# Redesigning an antibody Fv against the GlcT PRD domain

The target was the PRD domain of GlcT from *Staphylococcus aureus*: IADDNVLQVIIDSLNFISNTAMNVDSKQLVVSLTDHIIFAYKRLKQNQVISNPFVMETMQLYSDAYHIAKQVIDQLNAALDVHFPEDEIGFIALHIASNTEDLSM

The starting Fv, numbered sequentially along each chain, was: VH: EVQLVQSGAEVKKPGSSVKVSCKASGGPLRNYLYSWVRQAPGQGLEWMGAILPVLDKANYAQKFQGRVTITADESTSTAYMELSSLRSEDTAVYYCARSSISSTSLEYWGQGTLVTVSS VL: NFMLTQPHSVSESPGKTVTISCTRSSGSIGKNPVQWYQQRPGSAPTTVIYENDERPSGVPDRFSGSIDSSSNSASLTISGLKTEDEADYYCQSLDSTLGSLVFGGGTKLTVL

The predicted pose of the binder on its target:
């Protein structure tokens, strides 16, 4: 489904997130984000879209995750020589946010 | 093991409301997107809407806007769909389905809940 | 915003190959991923193809999906037909403008 170079770039991004984001459940994030990036790359190569109508809400509610996601997208674009659309920042941010432990307790 | 277990069949009168539950296993609700799809007897599948629990935000098909409310309760791992102002045309099997928060594929489906609207 | 049109029914003999079409009425079929679901009587649907041509774990490789931009359609192809393949099949895509999922009308596959 994906070649070894793409998988290594994904691994590098996951390590970046683990080292940068606080209180991330790394096991679940590895599964969900790996699958997402693999298919986001496939869609990009096929000139396909899936819209993210929640980009504004994600940026407002999970701004730290959004900023990390933007850095991840910049890394993916550089390493894979592509240009992911802005909606992909929102999706990656949602994956990070959904796998962050709640410390308000 | 992922399971979506829905509440039991209901018989309703026109003008009333129904609220169907969908209890999920195989991970926290906030990790996923939950869609509701209905199927009238002998008919095809019809998407009603979805909720993204991590944002507490739902999106509805235009046909159902104003009559449907989709909610989620993280503490009980349960998603809900409430349809108001019921008509006989709303007689259908109602399914909940789970997808990744970034996918358009409905990967796991509940067993379905028959709602019968009759006078 | 758009419709997905499928034939009402298709039939073919065991061991043969069948193709079920899914034609998009407006906008390009290739702009949004296409999924295929199998539904046996009395059961919930299950995914047999996602992201145009990917198979979930457990789906036999005799199920395949494809996109044809010239006819603006997606296709589900089932080779080596078995009687257990007899079911209703639905295609589904995204209306990315509305954020809504769109299903085709469904195709009844009969294996004779």
């Amino acid at each position: 489904i994906a070649d070894d170079n793409v998988l290594q770039v994904i691994i590098d991004s996951l390590n970046f997130i683990s080292n940068t984001a606080m209180n991330v459940d790394s096991k679940q994030l590895v599964v969900s984000l790996t699958d997402h990036i693999i298919f986001a790359y496939k869609r990009l190569k096929q000139n396909q879209v899936i819209s993210n109508p929640f980009v504004m809400e994600t940026m407002q509610l999970y701004s730290d995750a959004y900023h990390i996601a933007k850095q991840v997208i910049d890394q993916l674009n550089a390493a894979l020589d592509v240009h992911f659309p802005e909606d992909e920042i929102g999706f990656i941010a949602l994956h990070i946010a959904s796998n962050t432990e709640d410390l308000s307790m | 093991e992922v399971q979506l277990v829905q509440s039991g069949a209901e018989v309703k009168k026109p003008g009333s409301s129904v609220k169907v539950s969908c209890k999920a296993s195989g991970g926290p609700l906030r990790n996923y997107l939950y869609s509701w799809v209905r199927q009238a007897p002998g008919q095809g599948l019809e998407w009603m809407g979805a909720i993204l629990p991590v944002l507490d935000k739902a999106n509805y098909a235009q046909k159902f806007q104003g009559r449907v409310t989709i909610t989620a309760d993280e503490s009980t791992s349960t998603a809900y769909m409430e349809l108001s102002s019921l008509r006989s045309e709303d007689t259908a099997v109602y399914y909940c389905a789970r997808s990744s928060i970034s996918s358009t594929s409905l990967e796991y489906w509940g067993q379905g809940t028959l709602v019968t609207v009759s006078s | 915003n758009f419709m997905l049109t499928q034939p009402h029914s298709v039939s073919e003999s065991p061991g043969k190959t069948v193709t079920i079409s899914c034609t998009r009425s407006s906008g390009s079929i290739g702009k949004n991923p296409v999924q295929w679901y199998q539904q046996r009587p009395g059961s919930a649907p299950t995914t047999v193809i996602y992201e145009n041509d990917e198979r979930p774990s457990g789906v036999p490789d005799r199920f395949s999906g494809s996109i044809d931009s010239s006819s603006n359609s997606a296709s589900l192809t089932i080779s080596g037909l078995k009687t257990e393949d007899e079911a209703d099949y639905y295609c589904q895509s995204l209306d990315s403008t509305l954020g809504s999922l769109v299903f085709g009308g469904g195709t009844k596959l009969t294996v004779l």

All structures and binding effects here were computed, so experiments might show something different.

## VL G30Y + S96N

VL G30 in CDR-L1 and VL S96 in CDR-L3 hydrogen-bonded through their backbones to target Q48 and S51, respectively. With tyrosine and asparagine in their places, predicted affinity held level, and the starting design remained the running best.

Both backbone bonds survived, and the asparagine added hydrogen bonds to target V49 and S51. These may only have repaid the cost of displacing water from polar groups.

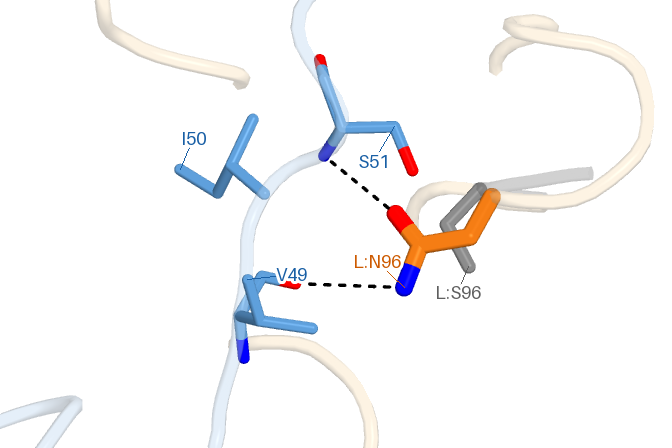
VL S96N is shown with the old side chain in gray, the new one in orange, and target V49, I50 and S51 in blue. Throughout, dashed lines are the polar contacts of just the one model drawn; the text goes by what most predictions agree on, which may be fewer bonds.

## VH R30K + VL N52D + VL S100G

VH R30 in CDR-H1 lay against target S98 and hydrogen-bonded to the target backbone at S98 and T100. VL N52 in CDR-L2 grazed target Q46 and Q48, while VL S100 in CDR-L3 had no lasting partner. The triple replacement was computed to be favorable and became the running best.

The aspartate formed a hydrogen bond to target Q48, the lysine kept only the T100 bond, and the glycine stayed uninvolved. A carboxylate accepts hydrogen bonds well from glutamine, which may explain the gain, though no replacement was tested alone.

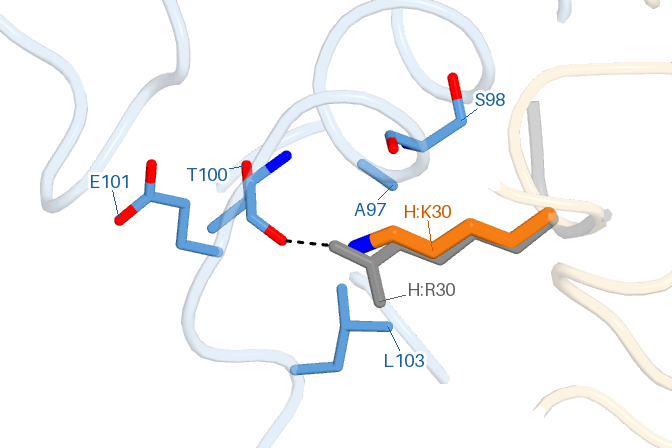
VH R30K is shown near target A97, S98 and T100.

## VL G30I

Isoleucine replaced the CDR-L1 glycine whose backbone bonded to target Q48. Predicted affinity fell, and the variant was dropped.

The bond persisted, so the contacts did not explain the loss. Since tyrosine had been tolerated here, isoleucine's branching close to the backbone was a likelier problem than its size.

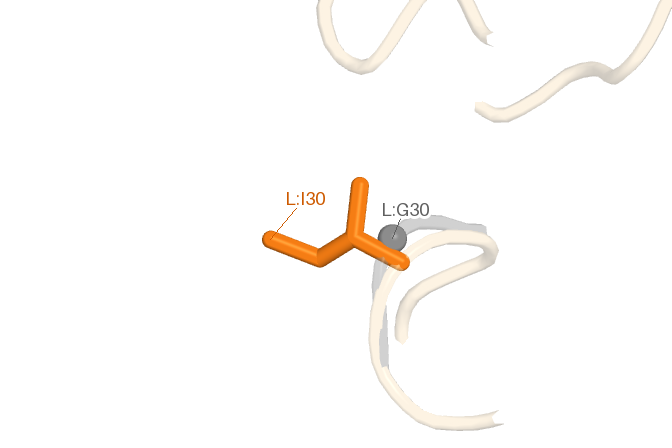
VL G30I is shown with no target residue close enough to draw.

## VL N32F + S96K

VL N32 in CDR-L1 hydrogen-bonded to the backbone of target V49, and VL S96 used its own backbone to hold target S51. This pair was predicted to be tolerated, without displacing the running best.

Phenylalanine traded the hydrogen bond for packing against target V49, perhaps an even exchange. Lysine retained a backbone bond to target S51.

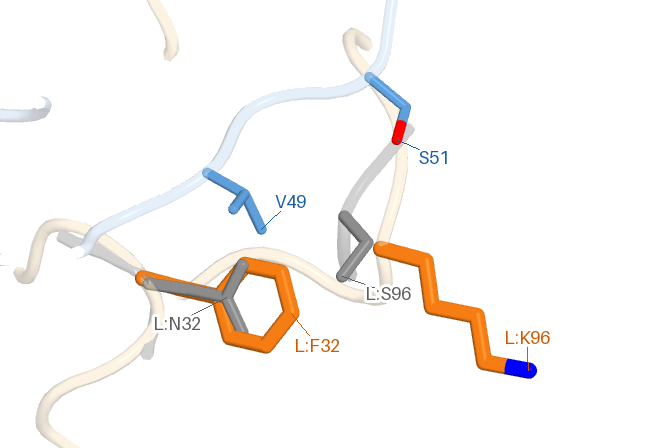
VL N32F and S96K are shown with target V49 and S51.

## VH L55M

Methionine replaced a CDR-H2 leucine nestled among target F54, E57, Y62 and L94. The variant was equivalent by the score, and leucine stayed.

The longer side chain reached target T58 and L61 but left F54. One hydrophobic residue apparently filled this patch about as well as the other.

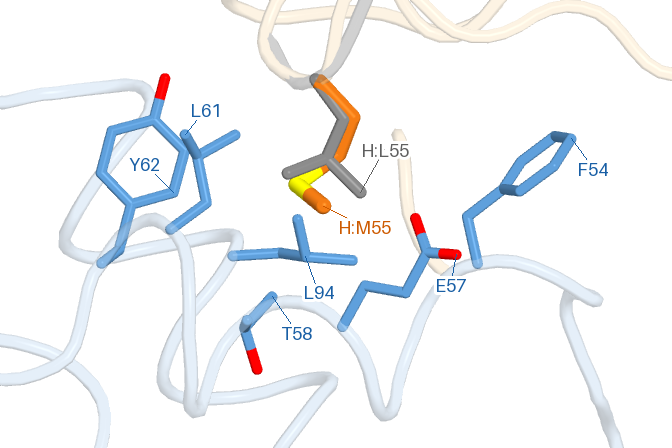
VH L55M is shown among target F54, E57, T58, L61, Y62 and L94.

## VH N31Q + VL E51L + VL L98Y

VH N31 in CDR-H1 brushed target Q28, S98 and N99. VL E51 in CDR-L2 rested on target F39, bonded through its backbone to K42 and formed a salt bridge with R43. VL L98 in CDR-L3 touched target F91 and shared a backbone bond with S51. Together, the replacements were expected to reduce affinity and were discarded.

VL L51 packed against its three target neighbors but could not pair with a positive charge. The tyrosine only skimmed target P53, while the glutamine gained a hydrogen bond to target N99. The lost salt bridge was a plausible cause, although the CDR-L3 change could have contributed.

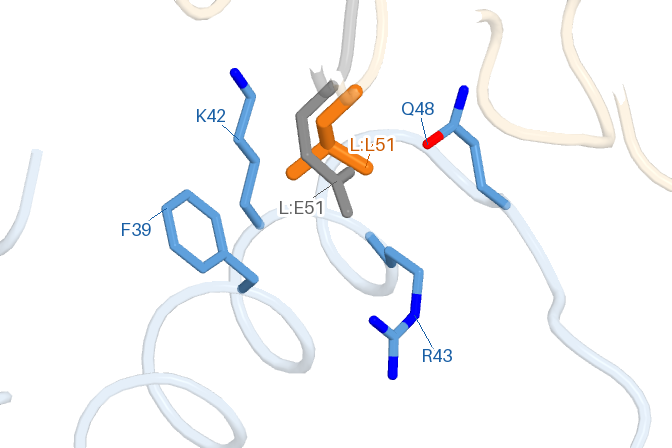
VL E51L is shown with target F39, K42, R43 and Q48.

## VL K31R

VL K31 in CDR-L1 leaned on target V49, and their backbones shared a hydrogen bond. Arginine left predicted affinity essentially unchanged and was not adopted.

It preserved both contacts and added hydrogen bonds to target N47. The cost of ordering a long, flexible side chain may have cancelled their benefit.

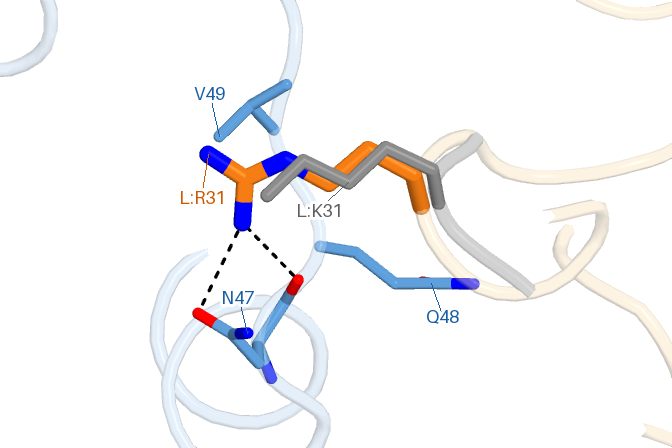
VL K31R is shown beside target N47, Q48 and V49.

## VH N31Q + VL G30S

VH N31 had only glancing contact with target Q28, S98 and N99, and VL G30 made its backbone bond to target Q48. The combination was computed to be neutral, so the running best stood.

Glutamine met target S98 and bonded to N99, while serine kept the backbone bond. This suggested that VH N31Q had not driven the earlier triple variant's decline.

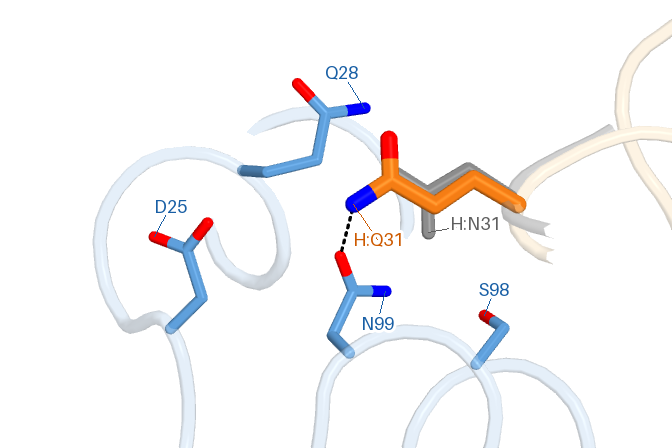
VH N31Q is shown with target D25, Q28, S98 and N99.

## VL L98R

Arginine replaced the CDR-L3 leucine that contacted target S51 and F91. The replacement was predicted to be tolerated but was not carried forward.

The arginine found no stable partner on the target, which implied that the leucine's contacts had been worth little.

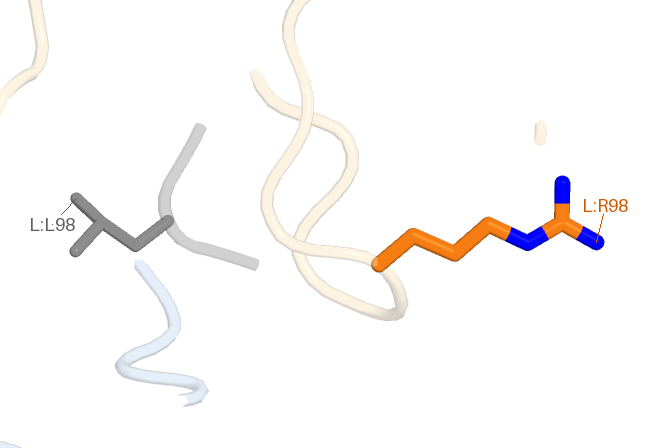
VL L98R is shown with the old binder laid onto the new pose and no target residue near enough to draw.

## VL D52Q + D53W

In CDR-L2, VL D52 hydrogen-bonded to target Q48, and VL D53 formed a salt bridge with target K42. Replacing both made no clear difference to predicted affinity, and the aspartates were retained.

Glutamine maintained the bond to target Q48, and tryptophan settled against target Q46. That packing may have offset the lost salt bridge, especially as VL E54 still paired with target K42.

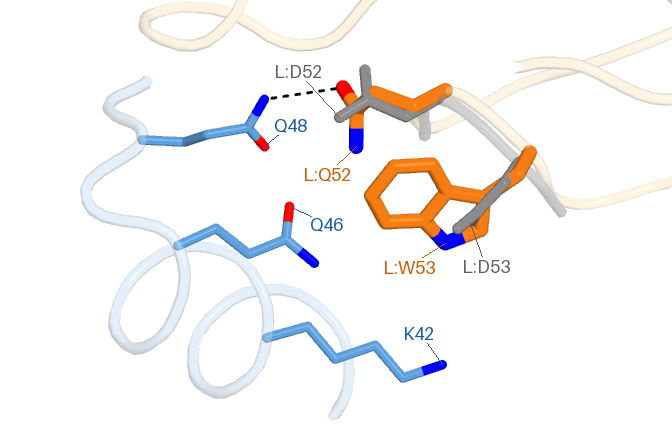
VL D52Q and D53W are shown with target K42, Q46 and Q48.

## VL K31S + E51L

VL K31 held target V49 through packing and a backbone bond, while VL E51 engaged target F39, K42 and R43. This variant was predicted to be severely damaging and was rejected.

Serine scarcely reached target V49, and leucine lost both the R43 salt bridge and the backbone bond to K42. Several VH contacts shifted too. Both variants containing VL E51L had now fared poorly, pointing to the glutamate's importance, though a loosened CDR-L1 may have deepened this loss.

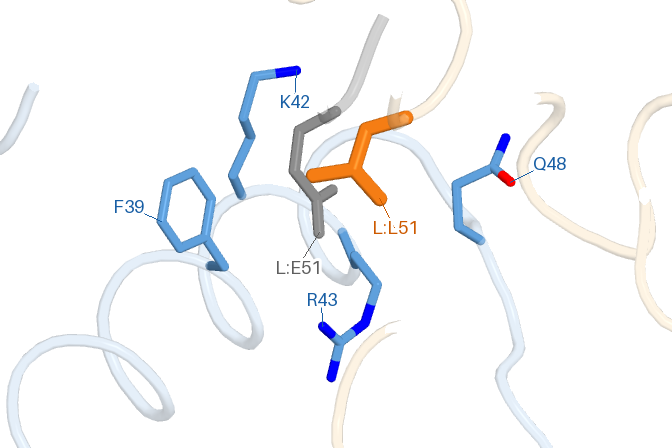
VL E51L is shown facing target F39, K42, R43 and Q48.

## VH K57H

In the running best, VH K57 in CDR-H2 lay against target F54 and E57. Histidine was neither superior nor inferior by the score, so lysine remained.

The ring kept contact with target F54 and hydrogen-bonded to E57, apparently a comparable way to cover this partly polar surface.

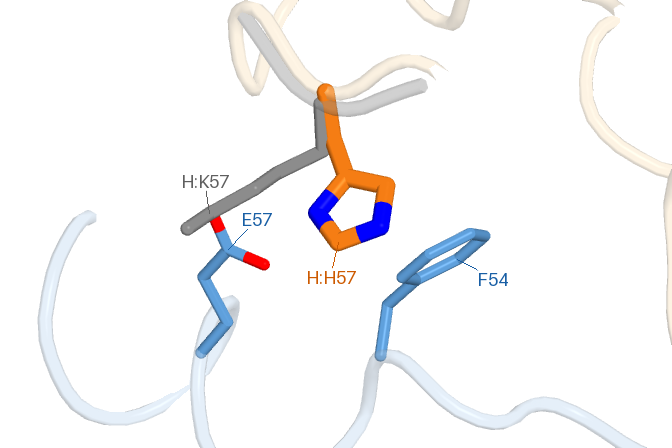
VH K57H is shown with target F54 and E57.

## VL K31L + L98S

This variant altered VL K31, the partner of target V49, and VL L98, which touched target S51 and F91. Predicted affinity hardly moved, and neither replacement was kept.

Leucine preserved both the packing and the backbone bond at target V49, suggesting that lysine's charge was unnecessary. Serine let go of the target, again indicating that VL L98 contributed little.

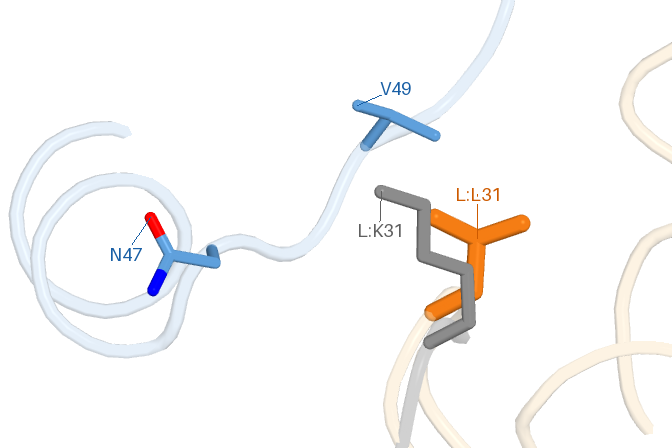
VL K31L is shown next to target N47 and V49.

## VH N31Y

Tyrosine replaced the CDR-H1 asparagine that sat loosely by target Q28, S98 and N99. The computed effect was negligible, leaving the running best in place.

The larger side chain packed against all three and hydrogen-bonded to target D25. This part of the interface may have been too exposed to reward extra contact.

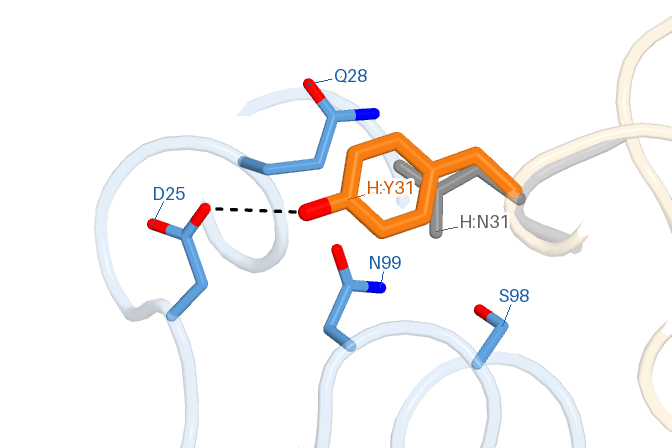
VH N31Y is shown among target D25, Q28, S98 and N99.

## VL K31Y

VL K31, with its packing and backbone bond to target V49, became tyrosine. The variant was predicted to bind about as well and was set aside.

Both contacts survived, as they had with arginine and leucine. The position seemed to accept varied chemistry, provided the side chain was large enough to reach the valine.

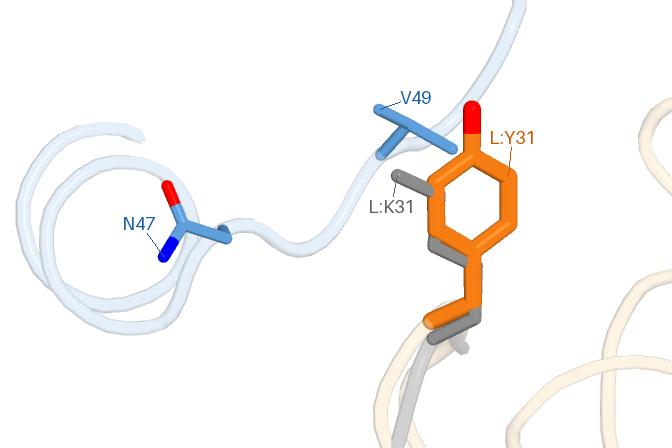
VL K31Y is shown with target N47 and V49.

## VH K57M + VL L94Q

VH K57 contacted target F54 and E57, and VL L94 in CDR-L3 rested on target I50. With methionine and glutamine there, predicted affinity rose, and the variant became the running best.

Methionine kept the same neighbors, and its uncharged side chain may have suited the phenylalanine ring better. Glutamine still touched target I50 while adding packing on target S51 and a hydrogen bond to its backbone. Either replacement, or both, could have supplied the gain.

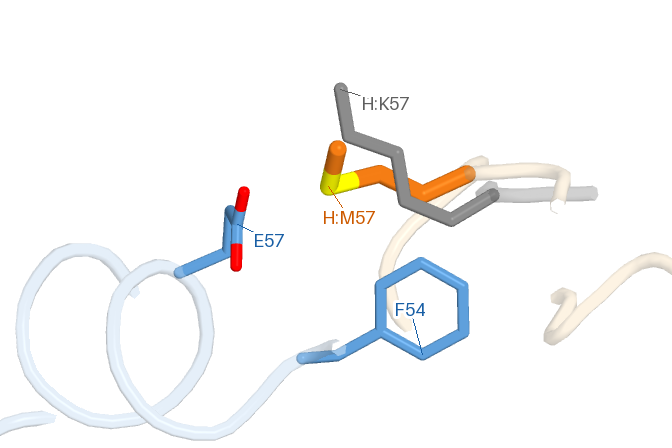
VH K57M is shown against target F54 and E57.

## VH L33K

Lysine replaced VH L33, a CDR-H1 residue with no persistent target contact. It was expected to enhance affinity slightly and was kept.

The lysine made no lasting contact either, and VH L52 lost its packing against target L94. The contacts did not explain this small gain.

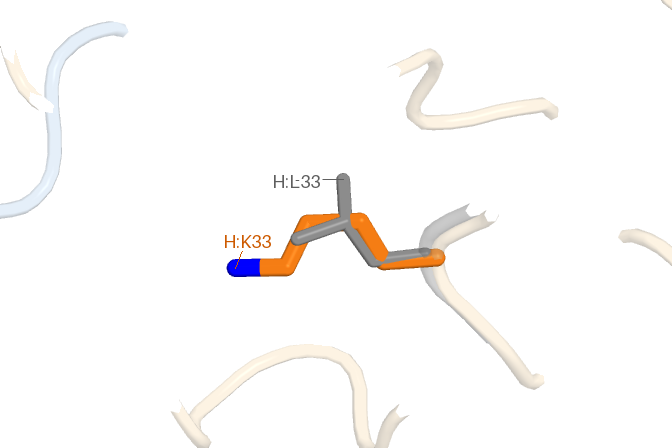
VH L33K is shown without target residues, as none lay close enough to draw.

## The overall best design

The best design carried VH R30K + L33K + K57M and VL N52D + L94Q + S100G. It was far superior to the start by the score, and its interface was predicted with confidence.

Its sequence was: VH: EVQLVQSGAEVKKPGSSVKVSCKASGGPLKNYKYSWVRQAPGQGLEWMGAILPVLDMANYAQKFQGRVTITADESTSTAYMELSSLRSEDTAVYYCARSSISSTSLEYWGQGTLVTVSS VL: NFMLTQPHSVSESPGKTVTISCTRSSGSIGKNPVQWYQQRPGSAPTTVIYEDDERPSGVPDRFSGSIDSSSNSASLTISGLKTEDEADYYCQSQDSTLGGLVFGGGTKLTVL

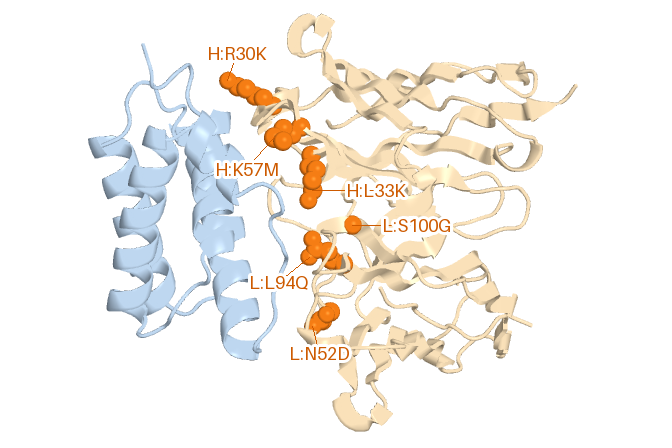
The whole complex is shown with the target in pale blue, the binder in pale orange, and side chains that differ from the start as orange spheres.

## What this target wants from a binder

The predictions favored a hydrophobic CDR-H2, with VH L52, V54, L55 and M57 covering the target patch around F54, Y62 and L94. In CDR-H3, VH I101 packed against target L94 and H95, and VH S102 hydrogen-bonded to target H36 and H95, although neither position was varied.

On VL, the favored designs presented an acidic CDR-L2 to target K42 and R43. VL E51 appeared to matter, whereas the charges at VL 52 and 53 could be exchanged for other contacts. Along target Q48 to S51, the models favored backbone hydrogen bonds, a sizeable side chain at VL 31, and hydrogen-bonding side chains at VL 52 and 94, though the gains at those two came only in combinations.

The predictions argued against isoleucine at VL 30 and against variants with leucine at VL 51, especially alongside serine at VL 31. Extra contacts from VH 31 or VL 96 brought no clear predicted benefit, so preserving the hydrophobic patch, the salt bridge to target R43 and the backbone pairing looked more useful than simply touching more of the target.